# Substitutions in a nanobody facing an arginine-flanked, methionine-rich surface

## The site and its chemistry

The target was the activator of Hsp90 ATPase homologue 1/2-like C-terminal domain-containing protein from *Amycolatopsis taiwanensis*, possibly one domain of it. The binding effects described here came from structure-based prediction; none was measured, and the structures were likewise modelled.

Target sequence: MSEDLTVIHIDQFYAHRPATVWRALTEPELISRWLMPVENFRLEVGHKYTMRGTPMPAAEFSGTVAAEILAIDPERLLRISWQDAAHQAPGRFTITWRLEPEGTGTRMFLEHEGFDPDLPQHLRSREIMSDGWQRIQRQLGEALATI

The site set a mixed chemical problem. Its middle was greasy, with Met36, Met56, Phe61, Trp82, Met129 and Ile136. Beside this lay two positively charged helix residues, Arg135 and Arg138, and a loop from Gly53 to Ala59 that offered backbone polar groups. A binder therefore had to bury nonpolar side chains while satisfying charge and hydrogen bonds close by.

The starting binder was a nanobody, a single antibody domain that makes contact mainly through three loops, CDR1 to CDR3. Its residues are numbered sequentially along the chain, not by an antibody scheme.

Starting nanobody: QVQLVESGGGLVQAGGSLRLSCAVSGRTSSITALGWFRQAPGKEREFVAGILVSLGDTYVADSAKGRFTISRDNAKNSVYLQMDSLKPEDTALYYCAASDGNIFLWVGDAERYNYWGQGTQVTVSS

In silico complex, binder last:
């Protein structure tokens, strides 16, 4: 079976309740610690906000993400759109975090959709983000330990 | 763990040059960013320059732009700070720092760095 190059799927267990993991996904000061500093964040479907990180010319990333909240199911699901605000990297992506209780902790599933495998830039960005999400999930775990 | 050892500091006259080196050892495969910070007596630590390990993108603070260059030798696990046109204001203890955090965090934010060297003194006389 060929790997689906249009999407990234990963999951990670956290030894924290779903409510605690949900705080890390939805509180701007916590999001800024494990993912990217956020500006103008509100947890409301349709709300648009900005994430600011490190510009990465070698990856054709401006450093600024335009995001919109697409779906909220409290303590269970958060979905956002993700687009380079300067349009240096073409395409608009969807990131979905889904939380399931597992024992006294949580299993989090991440889905990053919208890669076009016919675009070399998307193939490269998918490789970068596949490795990147593994590290980002570890950093989320570190942030959770401080709550 | 990751260990960082700086070298190359010293006394230099204004207008001169120095090259700082940082040897990076231990579990280095997890490192995403390397940076140089400095702290003068009575001042807060400030960012000088940084590099993303995998992508190679570099960043230099405005106060050092055009004068300082950061580079990396992948084979030696070393990072360098070439400092040209040095000024008395550049006098400080210079620290090498490493981060295993995600690449989106600002490379100039000292809080992203979880490994620090002991520092090397740079003194610029007039």
């Amino acid at each position: 079976m060929s790997e689906d190059l249009t999407v990234i799927h990963i999951d990670q267990f956290y030894a924290h309740r779903p409510a605690t993991v949900w705080r890390a996904l939805t509180e701007p000061e916590l999001i800024s610690r494990w993912l990217m500093p956020v500006e103008n964040f509100r947890l409301e479907v349709g709300h648009k906000y900005t994430m600011r990180g490190t510009p990465m010319p070698a990856a054709e990333f401006s450093g600024t993400v335009a995001a919109e909240i697409l779906a909220i199911d409290p303590e269970r699901l958060l979905r956002i759109s993700w687009q380079d605000a300067a349009h240096q990297a073409p395409g608009r992506f969807t990131i979905t975090w889904r939380l399931e209780p597992e024992g006294t902790g949580t299993r989090m599933f991440l889905e990053h959709e919208g890669f076009d495998p016919d675009l070399p830039q998307h193939l490269r960005s998918r490789e970068i983000m596949s490795d990147g999400w593994q590290r980002i999930q570890r950093q989320l775990g570190e942030a959770l330990a401080t709550i | 763990q990751v260990q960082l050892v700086e070298s190359g500091g010293g006394l230099v006259q204004a207008g001169g040059s120095l090259r700082l080196s940082c040897a990076v050892s231990g579990r280095t495969s997890s490192i995403t960013a390397l940076g140089w910070f400095r702290q003068a007596p009575g001042k807060e630590r400030e960012f000088v320059a940084g590099i993303l390990v995998s992508l190679g993108d570099t960043y230099v603070a405005d106060s050092a732009k055009g004068r300082f260059t950061i580079s990396r030798d992948n084979a030696k696990n070393s990072v360098y700070l070439q400092m040209d046109s040095l000024k008395p204001e550049d006098t400080a203890l210079y620290y090498c720092a490493a981060s295993d955090g995600n690449i989106f965090l600002w490379v100039g934010d000292a809080e992203r760095y979880n490994y620090w060297g002991q520092g090397t003194q740079v003194t610029v006389s007039s």

In the starting model, binder Phe104 in CDR3 filled the greasy middle. Binder Asp100 formed a salt bridge with target Arg138, and CDR2 covered the Met56 loop.

## CDR1 and CDR2 around Arg135 and Met56

Here leucine in place of Ser29, methionine in place of Leu52 and alanine in place of Leu55, made together, were predicted to lower binding, and the starting nanobody remained the working design. In CDR1, Ser29 had only grazed target Arg135, whereas Leu29 gained a backbone hydrogen bond to it. In CDR2, Met52 kept the contact with target Met56 and added Thr54. Ala55 held on to Met56 but lost Ala58 and Ala59, and binder Asp57 also lost its packing against Ala58. The smaller side chain at position 55 may have contributed, but the three substitutions were not separated.

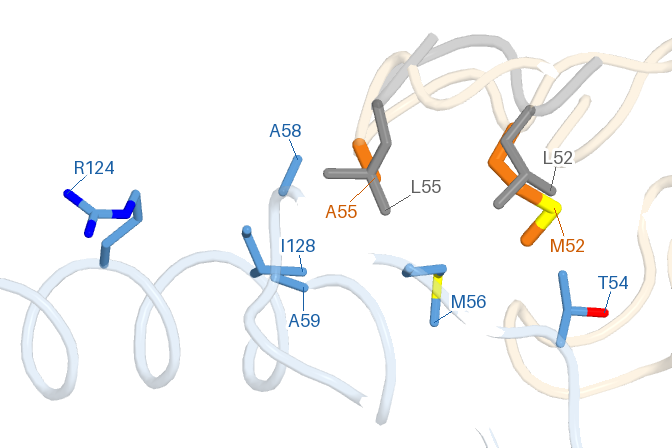
Close-up of alanine in place of Leu55 and methionine in place of Leu52, near target Met56, Ala58 and Ala59, with the old side chains gray, the new ones orange and the target's residues blue. Each close-up shows one of several predicted models, with close polar atoms joined by dashes; only those that persist from model to model count as bonds in the text.

## CDR3 along the helices and the Thr54 loop

The variant with aspartate in place of Asn102 looked like a far worse binder than the working design in the predictions, and it was set aside. In CDR3, the Asn102 side chain had hydrogen-bonded to the backbone of target Trp34 and Leu35 and packed against Ile136, while its own backbone bonded to Gln139. With Asp102 the model gave no reliable placement, so no new contacts can be described. Aspartate is nearly the same size as asparagine, so the exchange of a neutral amide for a negative charge was the likelier cause.

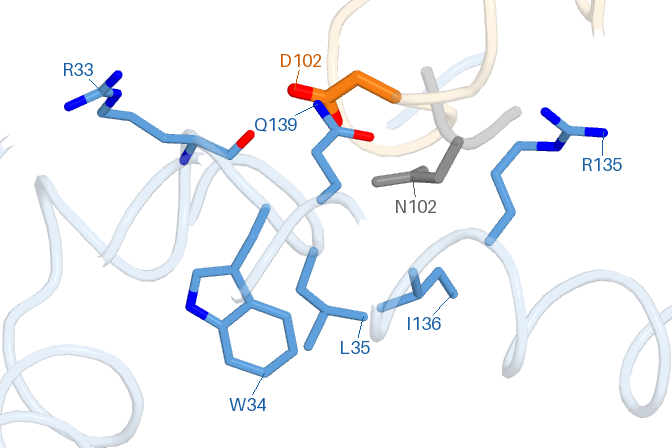
Close-up of aspartate in place of Asn102, laid onto the earlier design's pose, with target Trp34, Leu35, Ile136 and Gln139.

Assessed with serine in place of Leu105, the binder was predicted to underperform the working design, which stayed unchanged. Position 105, also in CDR3, kept its backbone hydrogen bond to target Thr54. The recorded losses were at binder Asp100, which gave up its backbone bond to Arg135 and its salt bridge with Arg138. Serine is smaller and more polar than leucine, and the lost nonpolar bulk may have unsettled the loop, though the contacts do not show this directly.

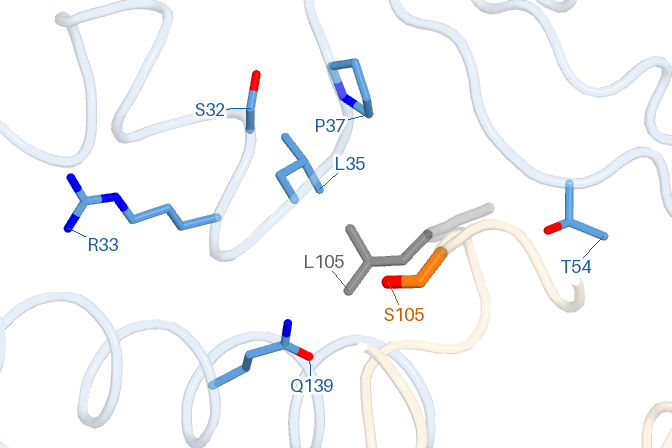
Close-up of serine in place of Leu105, with target Leu35, Thr54 and Gln139.

Proline in place of Ile103 was likely a wash by prediction, and it was not carried forward. Ile103 had rested against target Met56; Pro103 lay against Gly132 and Arg135 instead, and binder Leu52 lost its own contact with Met56. One set of contacts seems to have been traded for another of similar value.

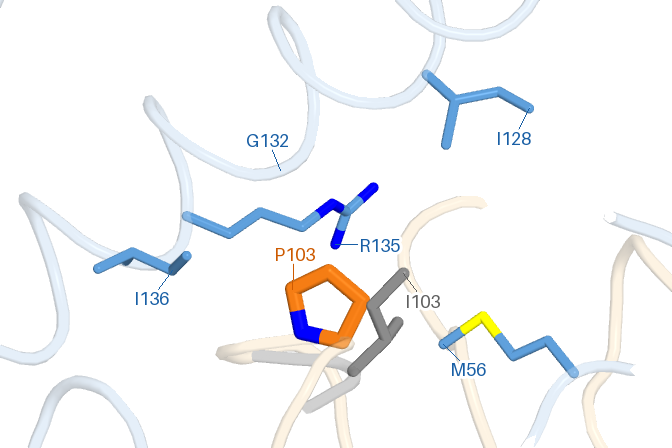
Close-up of proline in place of Ile103, with target Met56, Gly132 and Arg135.

## The arginine side, from CDR1 to CDR3

Here asparagine in place of Thr32 was predicted to raise binding, and the variant became the new working design. Thr32, in CDR1, had packed against target Arg135, while Asn32 merely brushed it. The change in contacts therefore does not explain the gain; if anything, it points the other way.

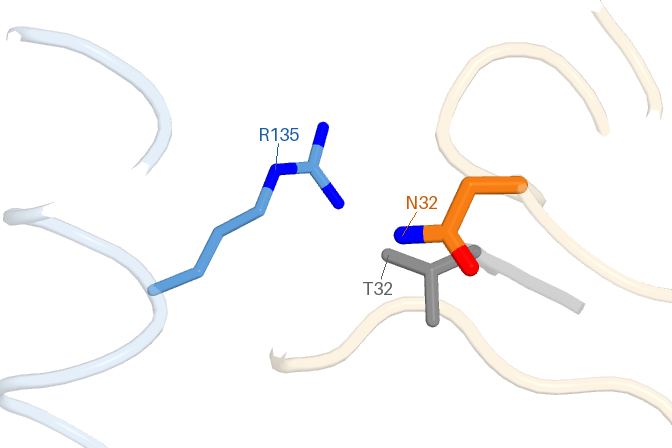
Close-up of asparagine in place of Thr32, with target Arg135.

The variant with arginine in place of Asn102 looked like a far worse binder than the working design, again by prediction, and was dropped. Asn102 still held the backbone of target Trp34 and Leu35 through its side chain, and packed against Ile136 and Gln139. With Arg102 the model could not place the binder reliably. Arginine is much larger than asparagine and carries a positive charge, either of which could have been unsuitable here.

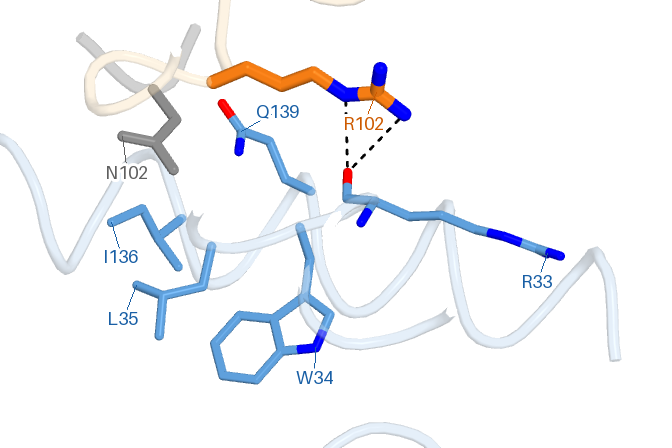
Close-up of arginine in place of Asn102, with target Trp34, Leu35, Ile136 and Gln139.

Assessed with arginine in place of Ser30, the binder was predicted to perform like the working design, which was kept. The backbone of this CDR1 residue hydrogen-bonded to target Arg135 before and after. The new side chain also brought a positive charge close to target Arg138, and that repulsion may have cancelled any benefit of its greater reach.

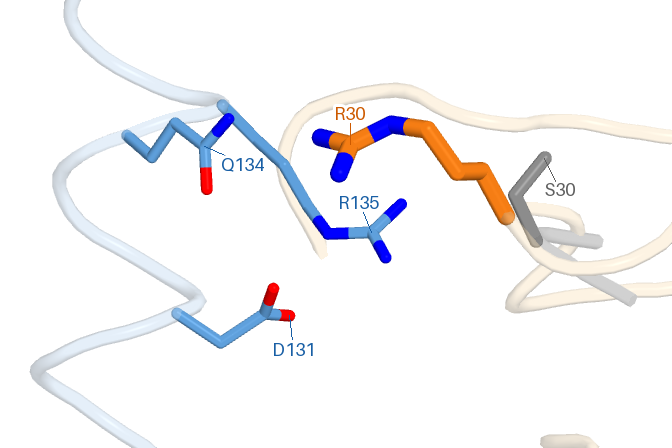
Close-up of arginine in place of Ser30, with target Asp131, Gln134 and Arg135.

## The Thr54 and Met56 loop beneath CDR2 and CDR3

Leucine in place of Val107 was likely a wash by prediction, and the working design stood. Val107, near the end of CDR3, had packed against target Thr54 and bonded to it through its backbone; Leu107 made only slight contact. Meanwhile binder Asn32 came to pack against target Arg135, which may have offset the loss.

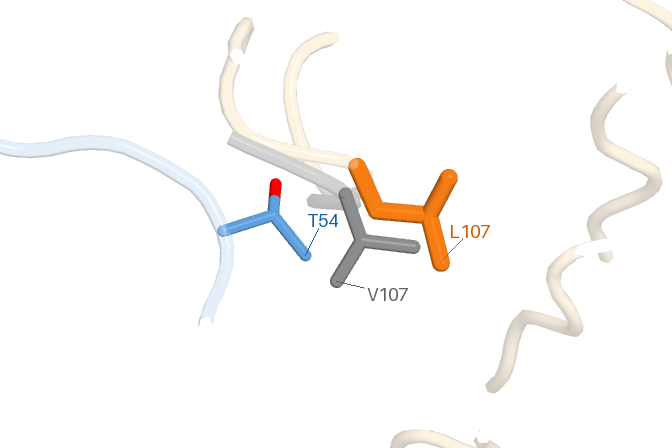
Close-up of leucine in place of Val107, with target Thr54.

Here isoleucine in place of Leu52, phenylalanine in place of Tyr59 and glutamine in place of Ile103, tried together, were predicted to lower binding by a wide margin, and none was kept. Leu52 and Ile103 had both lain against target Met56. Tyr59 had packed on Thr54 and Pro55, and its side chain had hydrogen-bonded to the backbone of Pro55. No dependable pose emerged for the variant. Phenylalanine lacks the hydroxyl needed for that hydrogen bond, which may have been one cost among several; the shares cannot be separated.

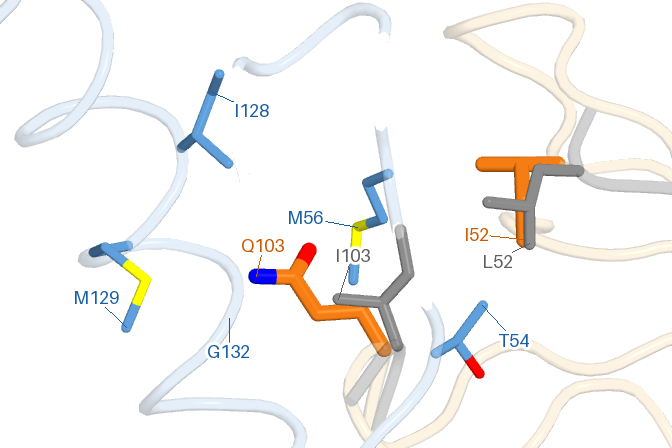
Close-up of glutamine in place of Ile103 and isoleucine in place of Leu52, with target Thr54, Met56 and Met129.

The variant with aspartate in place of Gly101 looked like a worse binder than the working design in the predictions, and was not adopted. Gly101, in CDR3, had lightly touched target Arg135 and Gln139. Asp101 packed against Gln139 but formed no salt bridge with the nearby arginines. A side chain where there had been none may have crowded this close contact.

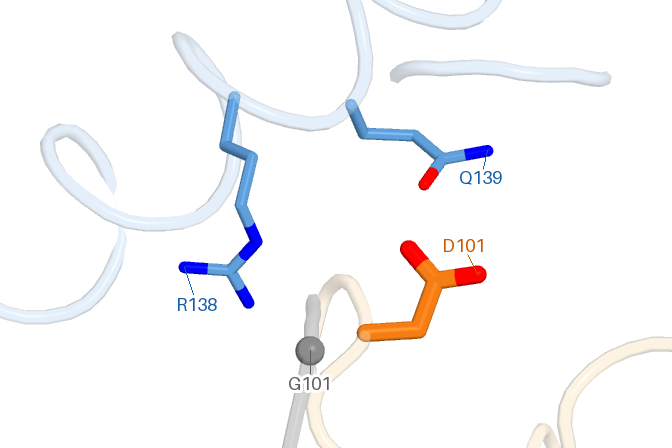
Close-up of aspartate in place of Gly101, with target Arg138 and Gln139.

Assessed with serine in place of Leu52, the binder was predicted to underperform the working design by far, and leucine was retained. Leu52 had packed against target Met56, whereas Ser52 made no lasting contact with the target. A small polar side chain probably could not replace leucine's nonpolar contact with methionine.

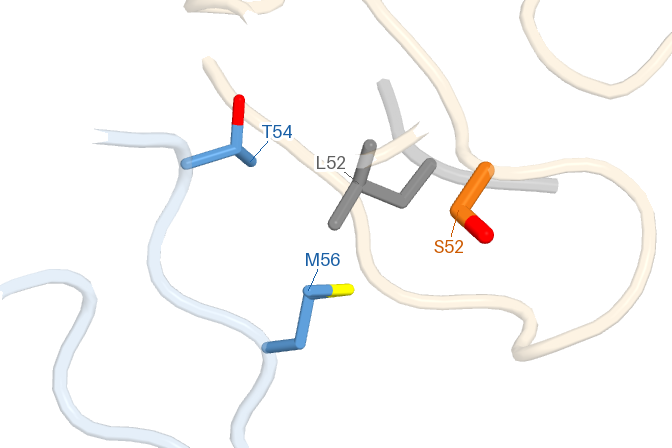
Close-up of serine in place of Leu52, with target Thr54 and Met56.

## CDR1 and CDR3 acting together

Isoleucine in place of Ala33, threonine in place of Ser99 and proline in place of Ile103, introduced together, were likely an improvement by prediction, and all three entered the working design. Positions 33 and 99 had no steady target contact before or after, so any effect of theirs was indirect. Pro103 only skimmed target Thr54, Met56 and Arg135. Elsewhere, binder Asn32 now hydrogen-bonded to and packed on Arg135, and the Phe104 backbone gained a bond to Thr54, while Trp106 and Val107 lost their contacts with Thr54. The firmer polar contact at Arg135 may have helped. Proline alone had been neutral in the earlier background, and the three were not tested apart here.

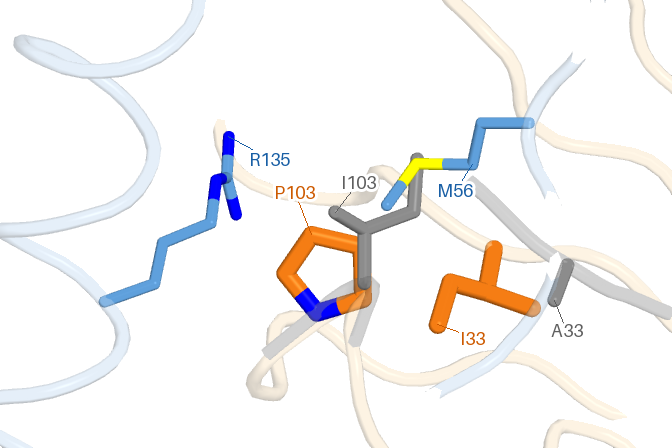
Close-up of proline in place of Ile103 and isoleucine in place of Ala33, with target Met56 and Arg135.

Here isoleucine in place of Leu105 was predicted to lower binding, and leucine stayed. Leu105 had packed against target Gln139; Ile105 packed against Trp34 instead, and the backbone bond to Thr54 survived. Binder Pro103 gained packing on Met56, but Asn32 lost its hydrogen bond to Arg135 and Phe104 its contact with Trp82. Since both side chains are nonpolar and equal in size, the difference probably lay in their shape.

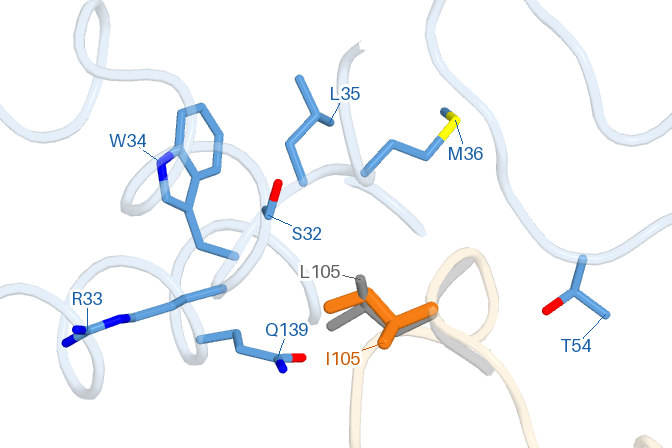
Close-up of isoleucine in place of Leu105, with target Trp34, Thr54 and Gln139.

The variant with threonine in place of Asn102, threonine in place of Pro103 and glutamine in place of Val107 looked like a far worse binder than the working design, by prediction, and was rejected. Asn102 had kept its side-chain bonds to the backbone of target Trp34 and Leu35, while Pro103 and Val107 had touched the target only lightly. The model lost a trustworthy pose. Threonine has no amide, so the loss at position 102 may have mattered most, but this variant does not isolate it.

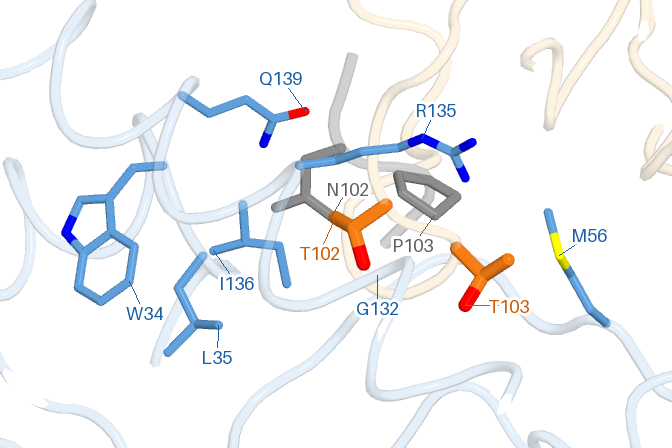
Close-up of threonine in place of Asn102 and threonine in place of Pro103, with target Trp34, Leu35, Met56 and Ile136.

Assessed with arginine in place of Ser30, methionine in place of Leu34 and leucine in place of Val107, the binder was predicted to outperform the working design, and the set was carried forward. Arg30 kept its backbone bond to target Arg135 and now packed along Arg138, despite the like charges. Met34, like Leu34, made no steady contact, and Leu107 lost the slight touch on Thr54. Binder Asp100 exchanged a backbone bond to Arg135 for a salt bridge with it, and Pro103 packed on Met56, though Leu55 left Met56. The added salt bridge may account for part of the gain. Arg30 and Leu107 had each been neutral alone in an earlier background, so the credit remains shared.

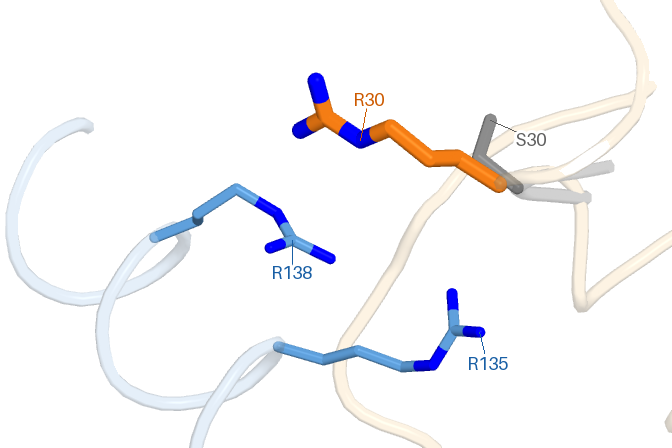
Close-up of arginine in place of Ser30, with target Arg135 and Arg138.

## The assembled interface

This last variant was the best overall, and was predicted to bind far better than the starting nanobody. It carried Arg30, Asn32, Ile33, Met34, Thr99, Pro103 and Leu107.

Final nanobody: QVQLVESGGGLVQAGGSLRLSCAVSGRTSRINIMGWFRQAPGKEREFVAGILVSLGDTYVADSAKGRFTISRDNAKNSVYLQMDSLKPEDTALYYCAATDGNPFLWLGDAERYNYWGQGTQVTVSS

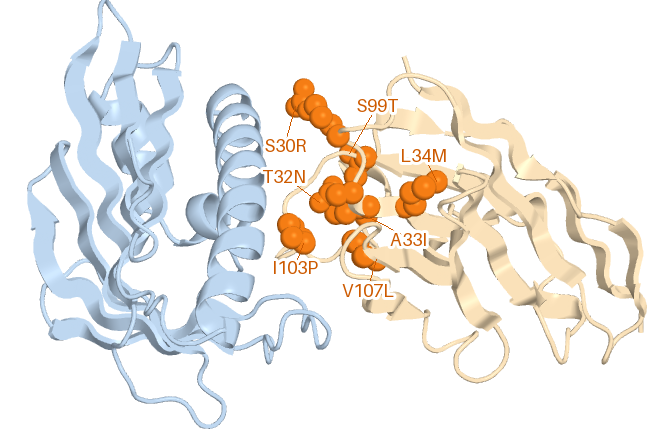
The whole final complex, with the target pale blue, the binder pale orange and the side chains that differ from the start shown as orange spheres.

## What this target wants from a binder

The predictions favored asparagine at binder position 102, where its side chain reached the backbone of target Trp34 and Leu35. Aspartate and arginine each failed there alone, and threonine failed within a set. They also favored leucine at 52 against target Met56: serine was far worse, while methionine and isoleucine appeared only in losing combinations. Leucine at 105 was preferred to both serine and isoleucine, and glycine at 101 to aspartate.

Facing the arginines, asparagine at 32 was favored over threonine. Asp100 supplied the matching negative charge, and Phe104 filled the greasy middle; neither was varied, so their importance is inferred from contacts alone. The same caution applies to Asp57. Tyr59 was changed only within a losing set, as was Leu55.

Positions 103 and 107 were more tolerant: proline and leucine, respectively, were neutral alone and present in improved sets. Arginine at 30 behaved likewise, so a positive charge near Arg138 was not prohibitive. The benefits of Ile33, Met34 and Thr99 remain unresolved.

For this surface, then, the predictions advise against charge at 102, a small polar residue at 52 or 105, and an acidic side chain at 101.